# Fitting a helical minibinder to a Paenibacillaceae dehydrogenase

The starting design was a 94-residue minibinder set against a dehydrogenase from Paenibacillaceae.

Starting design: SEAERLKEILKKMIRAVKKYLSKGGDIDDIIEEVKEAIEEIEKIEDSISARIVKRFLKRMYKKLKKNKNISKETIKRYLYILKVFLALVEWENE

Target, possibly a single domain: MKHQAKNQQPELPKARNIRRTCQSELYRAIKRMKVWIPEDKVKAAEKLYFQKVAANLVWIHENRSNRQKQLEWWEAHVCDELVAILEVDRQRFADAFKDAYGG

All structures and binding outcomes here were computed predictions, not measurements.

The binder's fourth helix supplied most of the interface. At one end, R77 and Y80 lay against target H61 and the loop around target L12. In the middle, I81, V84, F85 and L88 covered a hydrophobic patch including target F50, A54 and L57. Farther along, W91, E92 and the tail residue E94 met the charged region around target R19 and K47. Helix 3 ran alongside, touching target Q51, A55 and V58.

Swap positions refer to the binder, and the parent means the best design so far.

## 1. R to L at position 77

R77 rested against target H61. In short, leucine was predicted to bind far better, and this variant became the parent. L77 kept the same partner, so a compact nonpolar side chain probably suited the histidine ring better than a long, charged one.

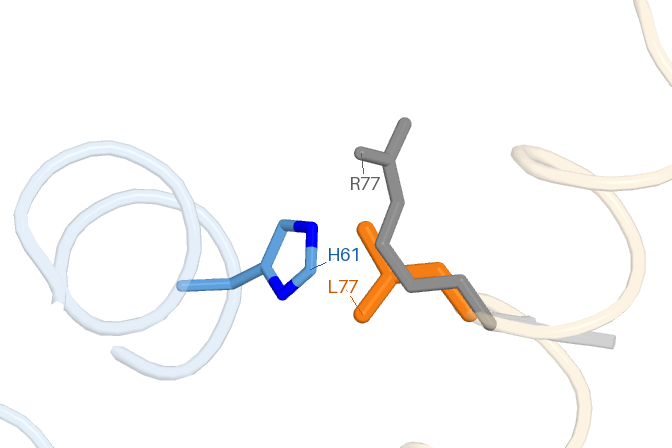
R to L at position 77 beside target H61, with the old side chain gray, the new one orange and the target blue. Dashes in these pictures mark polar contacts in a single prediction; a bond that most other predictions lack is treated as absent in the text.

## 2. L to A at position 57

The binder's own L57, in helix 3, had no lasting contact with the target. The predicted change in binding was a decrease, and the parent stayed. Alanine made no steady contact either, so the interface offered no explanation; the leucine may have supported the binder's fold.

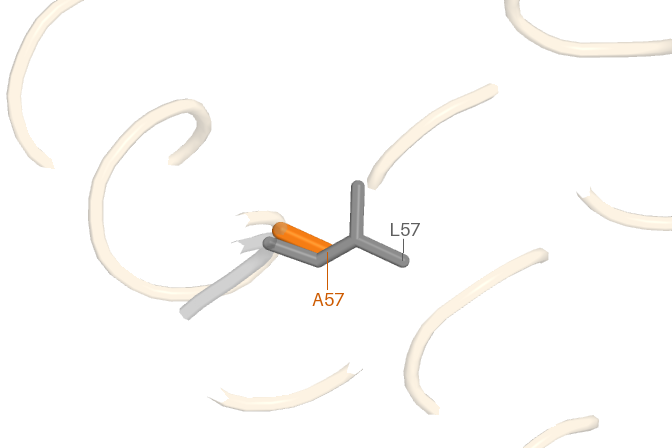
L to A at binder position 57, with no target residue near enough to draw.

## 3. Swaps at positions 48, 77, 83 and 85

This variant combined I to P at position 48, L to I at 77, K to Q at 83 and F to L at 85. The old residues touched target Q51, H61, A15 (faintly) and A54, respectively. In the modelled complex, it bound far less favorably than the parent and was dropped.

P48 and L85 only grazed their partners, although binder R59 gained target V58. Proline may have disturbed helix 3, but no single swap could be blamed.

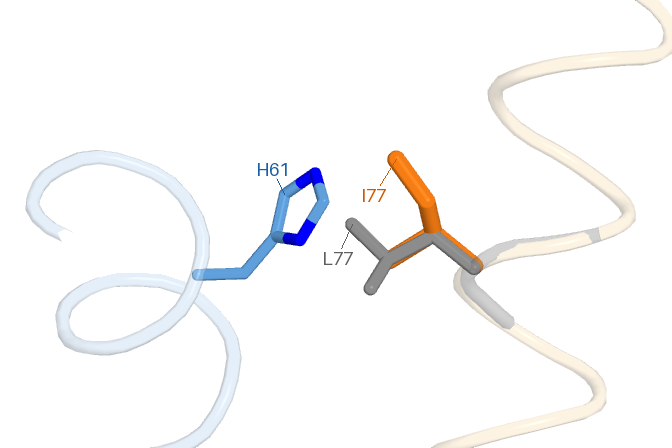
L to I at position 77, beside target H61.

## 4. W to F at position 91

W91 lay against target R19, E46, K47 and F50. When phenylalanine was introduced, predicted binding improved, and the swap was carried forward. F91 kept those neighbors, while binder R59 reached target V58. The smaller ring perhaps fitted more easily in this parent, though the contacts did not show why.

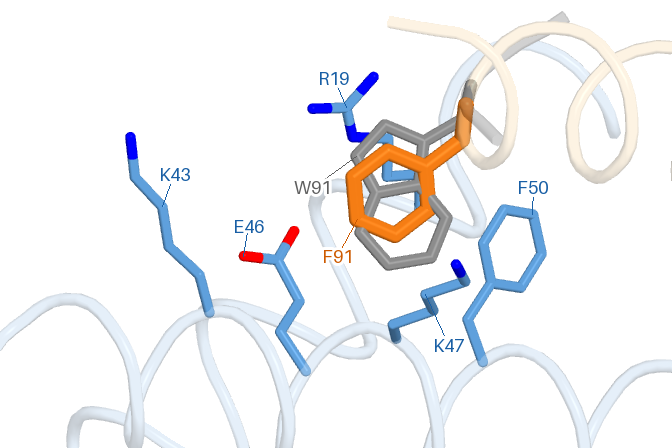
W to F at position 91, among target R19, K43, E46, K47 and F50.

## 5. I to V at position 81

I81 touched target L57. This variant's computed binding was on par with the parent's, so isoleucine stayed. Valine still reached target L57, suggesting that the extra carbon was dispensable. Binder R59 lost target V58 at no evident cost.

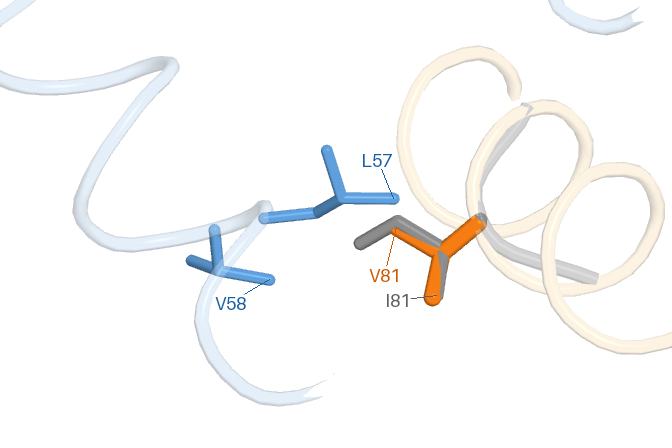
I to V at position 81, near target L57 and V58.

## 6. S to T at position 49

S49, in helix 3, had no regular partner on the target. The verdict was likely no change in binding, and the parent was kept. Threonine formed a hydrogen bond to target Q51, while binder R59 lost target V58. Surface hydrogen bonds compete with water, which may be why this one brought no net gain.

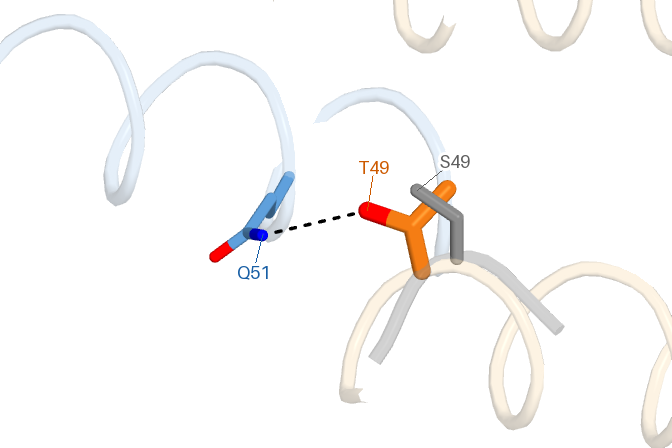
S to T at position 49, beside target Q51.

## 7. A to F at position 87

A87, in helix 4, only brushed target F50. In the modelled complex, the variant bound far less favorably than the parent and was set aside. F87 reached target A15, R16, R19 and F50, but binder Y80 lost target K14 and A15, and binder R59 lost target V58. In this parent, the new ring may have competed with Y80 for room.

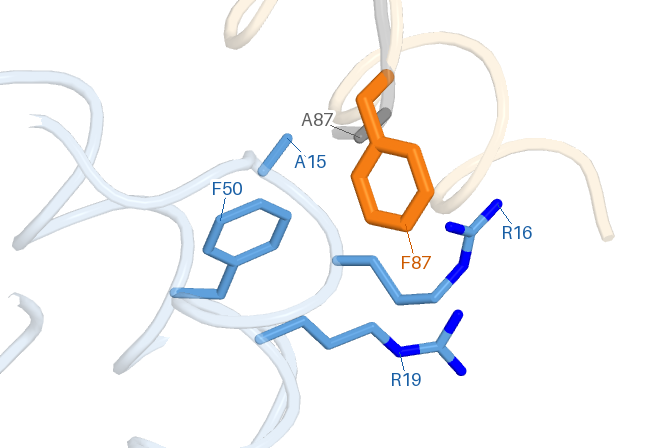
A to F at position 87, among target A15, R16, R19 and F50.

## 8. Swaps at positions 59, 77, 80 and 91

The swaps were R to L at position 59, L to I at 77, Y to L at 80 and F to I at 91. The old residues met, respectively, the target's V58, H61, L12 loop and F50 region. With all four introduced, predicted binding declined sharply, and none was kept.

L80 lacked tyrosine's hydrogen bond to target P13, I91 lost target E46 and K47, and helix 3 lost target Q51. Any of these could have contributed.

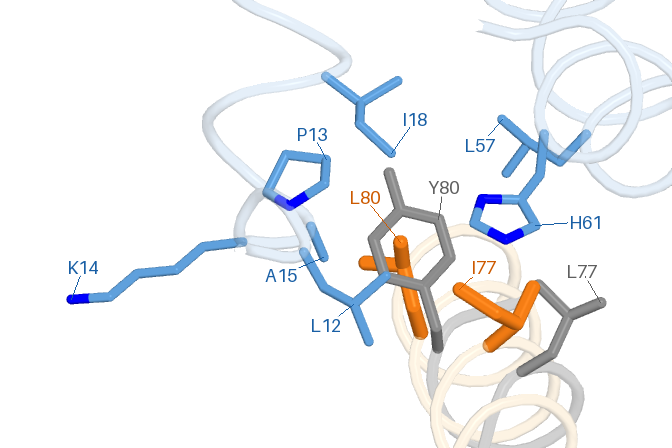
Y to L at position 80 and L to I at 77, with target residues including L12, P13, A15 and H61.

## 9. R to F at position 59

R59, in helix 3, leaned on target V58. The variant's expected binding matched that of the parent, which stayed. Phenylalanine touched the same valine, suggesting that this peripheral contact had little to gain from a more hydrophobic residue.

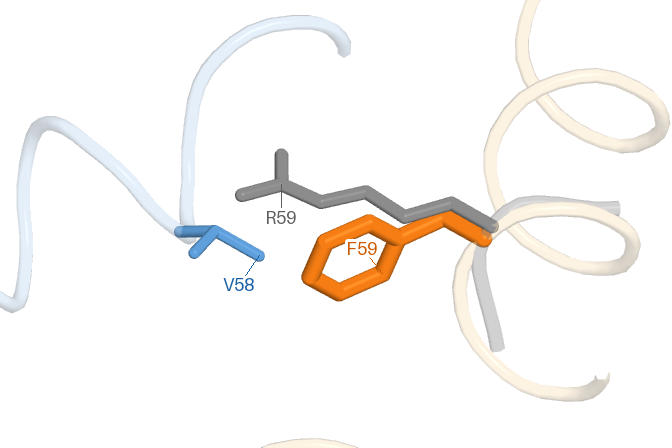
R to F at position 59, beside target V58.

## 10. V to A at position 84

V84 sat among target A15, I18, F50, A54 and L57. The prediction, in brief, was about the same binding, and valine was retained. Alanine only skimmed the patch, while binder Y80 gained target I18, perhaps compensating. A central position did not necessarily need bulk.

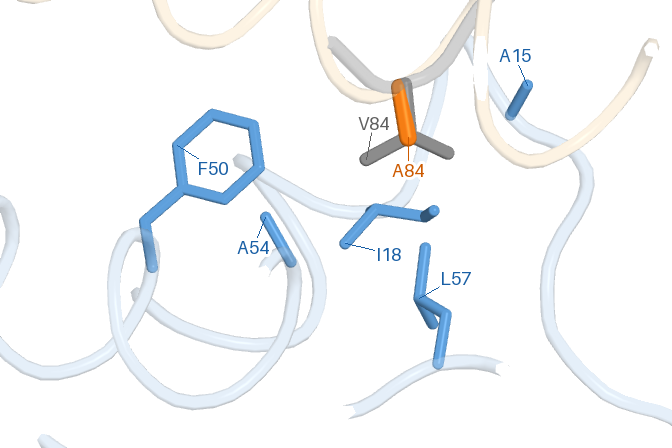
V to A at position 84, among target A15, I18, F50, A54 and L57.

## 11. Swaps at positions 52, 85, 91 and 92

This variant joined I to V at position 52, F to N at 85, F to W at 91 and E to D at 92. I52 had touched target Q51 and A55, and F85 target A54. F91 lay by target F50, while E92 met target K47 and hydrogen-bonded to target Q51. The predicted change in binding was a large decrease, and the parent stood.

The binder could not be placed reliably, leaving no contacts to interpret. Putting polar asparagine on the hydrophobic face was one plausible cause.

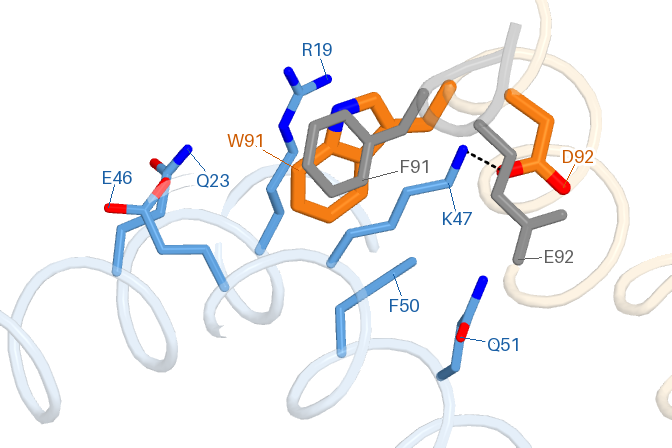
F to W at position 91 and E to D at 92, with target R19, Q23, E46, K47, F50 and Q51.

## 12. I to L at position 48

I48 lay against target Q51. In the modelled complex, the leucine variant bound less favorably than the parent and was discarded. The contact persisted, leaving the decline unexplained, although isoleucine's branching may have fitted better.

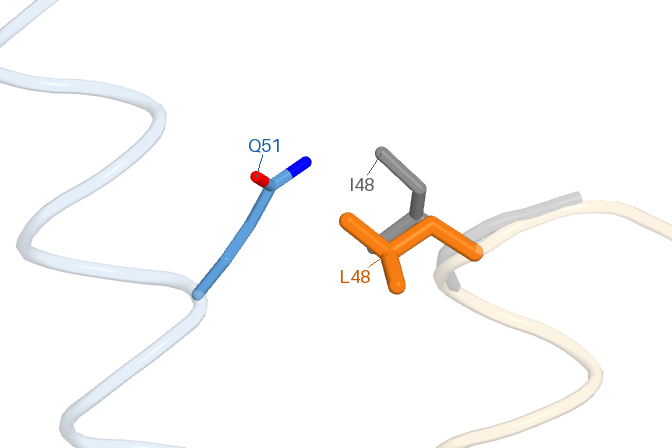
I to L at position 48, beside target Q51.

## 13. Swaps at positions 77, 91, 92 and 94

The swaps were L to M at position 77, F to Y at 91, E to Q at 92 and E to L at 94. L77 had touched target H61, F91 and E92 shared target K47, and E94 formed a salt bridge with target R19. When these went in together, predicted binding fell steeply, so the parent remained.

The salt bridge vanished, Y91 lost target E46, and Q92 lost the hydrogen bond to target Q51 and scarcely reached target K47. Removing two acids beside basic target residues may have hurt, but that effect was not isolated.

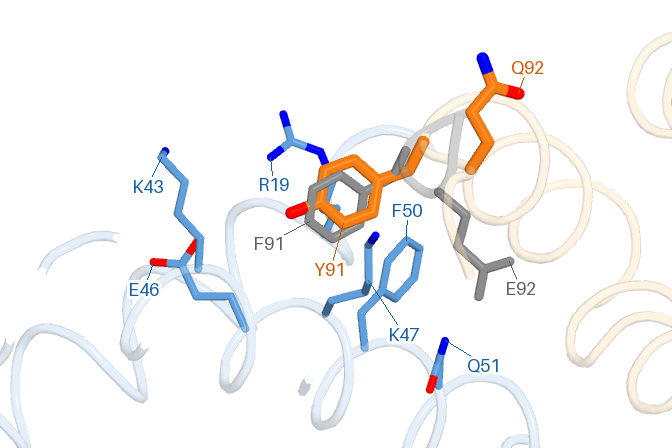
F to Y at position 91 and E to Q at 92, with target R19, K43, E46, K47, F50 and Q51.

## 14. Y to I at position 80

Y80 touched target L12, K14, A15 and L57 and hydrogen-bonded to the backbone of target P13. This variant's computed binding was weaker than the parent's, and it was not kept. Isoleucine reached only target L12 and P13, without the hydrogen bond. The likely cost was giving up tyrosine's contacts with nothing added elsewhere.

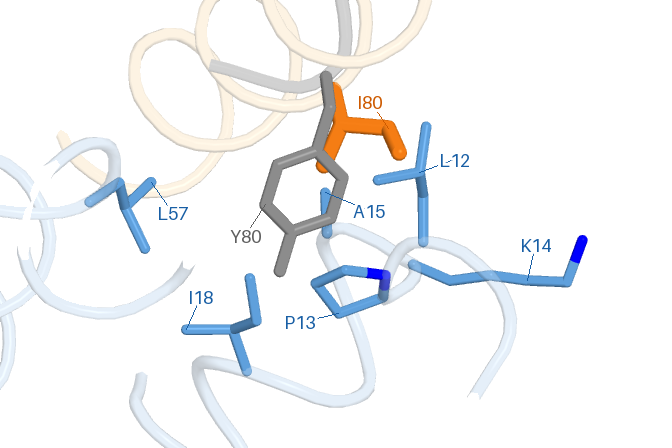
Y to I at position 80, near target L12, P13, K14, A15, I18 and L57.

## 15. Swaps at positions 80, 87, 91 and 92

This variant combined Y to A at position 80, A to F at 87, F to W at 91 and E to D at 92. Y80 had spanned target L12 to A15, A87 grazed target F50, and F91 and E92 both met target K47. In short, binding was likely better, and this became the parent.

A80 touched only target L12, which binder L77 now reached too. F87 covered target A15, R16, R19 and F50, and W91 kept the old ring's partners. D92 formed a salt bridge with target K47, while E94 lost its bridge to target R19.

F87 alone had been predicted to bind far worse, so its surroundings mattered. Shrinking residue 80 may have made room for it, though the swaps at 91 and 92 could also have contributed.

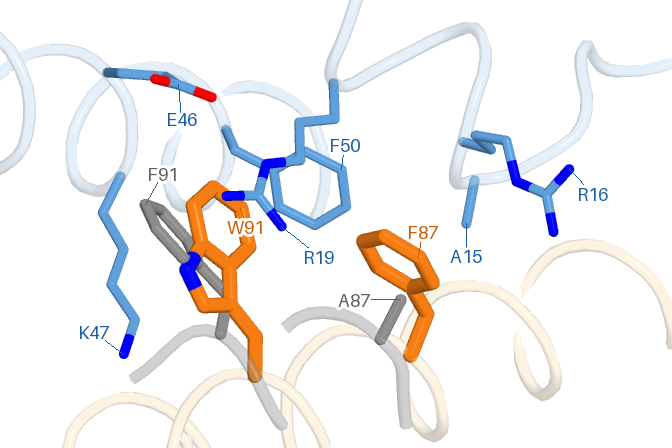
F to W at position 91 and A to F at 87, with target A15, R16, R19, E46, K47 and F50.

## 16. A to N at position 80

A80 touched target L12. The predicted change in binding was essentially none, and alanine stayed. Asparagine kept that contact, suggesting that this parent could accommodate a modest polar side chain beside the loop.

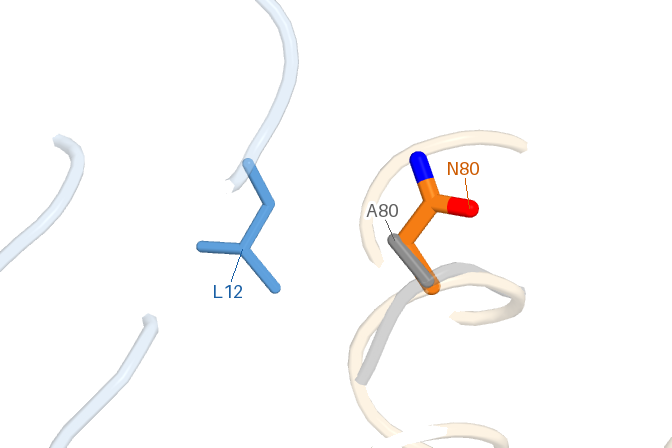
A to N at position 80, beside target L12.

## 17. Swaps at positions 24, 54, 73 and 81

The swaps were G to R at position 24, K to L at 54, E to S at 73 and I to V at 81. G24, in a loop, and K54, in helix 3, had no stable target partners; E73 brushed target Q8, and I81 met target L57. The modelled variant bound about as favorably as the parent, which was kept.

The first three new residues stayed clear of steady contact and valine retained target L57, probably leaving the core interface intact.

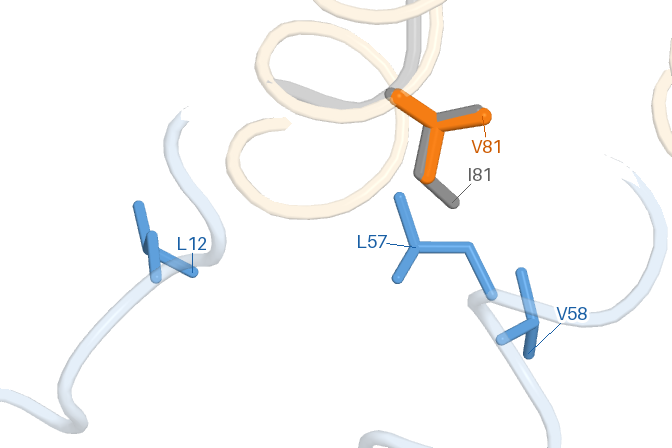
I to V at position 81, near target L12, L57 and V58.

## 18. L to V at position 88

L88 pressed against target F50 and Q51. When valine was introduced, predicted binding declined greatly, and leucine stayed. V88 lost target Q51, binder V84 lost target F50, and binder W91 lost target E46. Valine, shorter and less suited to helices, may have unsettled this whole stretch.

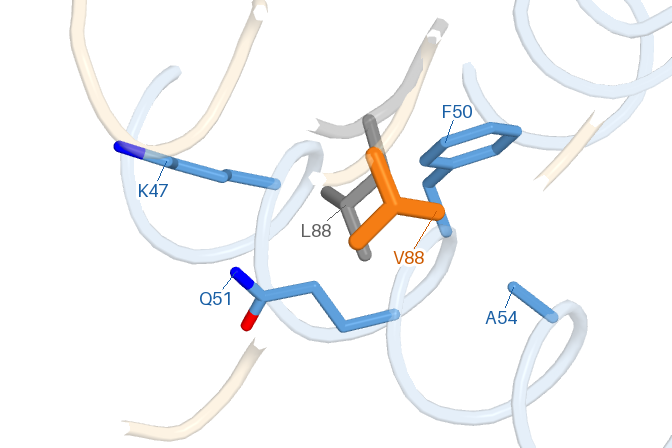
L to V at position 88, near target K47, F50, Q51 and A54.

## 19. I to M at position 52

I52 contacted target Q51 and A55. This variant's expected binding was level with the parent's, and it was not adopted. Flexible, nonpolar methionine kept both partners and apparently filled the same role, although binder I48 lost target Q51.

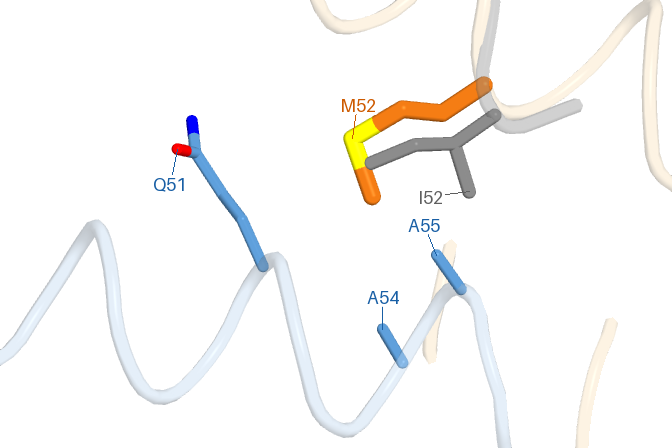
I to M at position 52, near target Q51, A54 and A55.

## What this target wants from a binder

The best design was variant 15, predicted to bind far better than the start and modelled with a confident interface. It carried L77, A80, F87 and D92, with position 91 back at tryptophan.

Final design: SEAERLKEILKKMIRAVKKYLSKGGDIDDIIEEVKEAIEEIEKIEDSISARIVKRFLKRMYKKLKKNKNISKETIKLYLAILKVFLFLVEWDNE

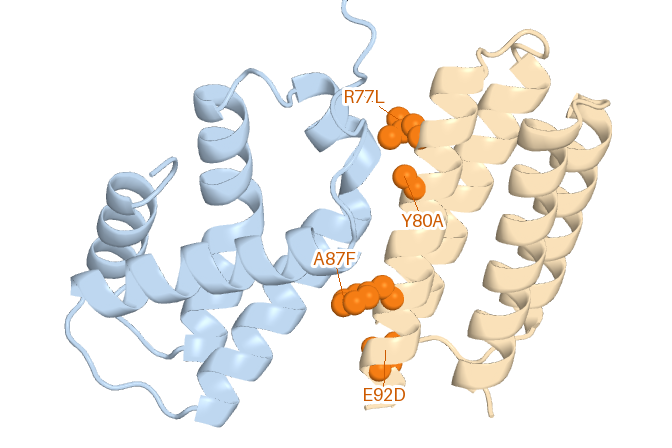
The final complex, with the target pale blue, the binder pale orange and side chains that differ from the start as orange spheres.

The predictions favored a largely nonpolar face on helix 4, running from target H61 to target F50. The clearest preferences were leucine over arginine at 77 and leucine over valine at 88, with isoleucine preferred to leucine at 48 in helix 3. Every parent also had phenylalanine at 85, an aromatic ring at 91 and an acid at 92 facing target K47, although positions 85 and 92 were never changed alone.

Positions 80 and 87 appeared coupled. The predictions favored tyrosine at 80 with alanine at 87 or, better still alongside W91 and D92, a small residue at 80 with phenylalanine at 87. Positions 49, 52, 59, 81 and 84 tolerated the single swaps tried.

The predictions argued against large rings at both 80 and 87, and against trimming binder L57 despite its lack of steady target contact. Less certainly, because the evidence came from combined swaps, they disfavored proline in helix 3, a polar residue at 85 and removal of the acids near the binder's C terminus.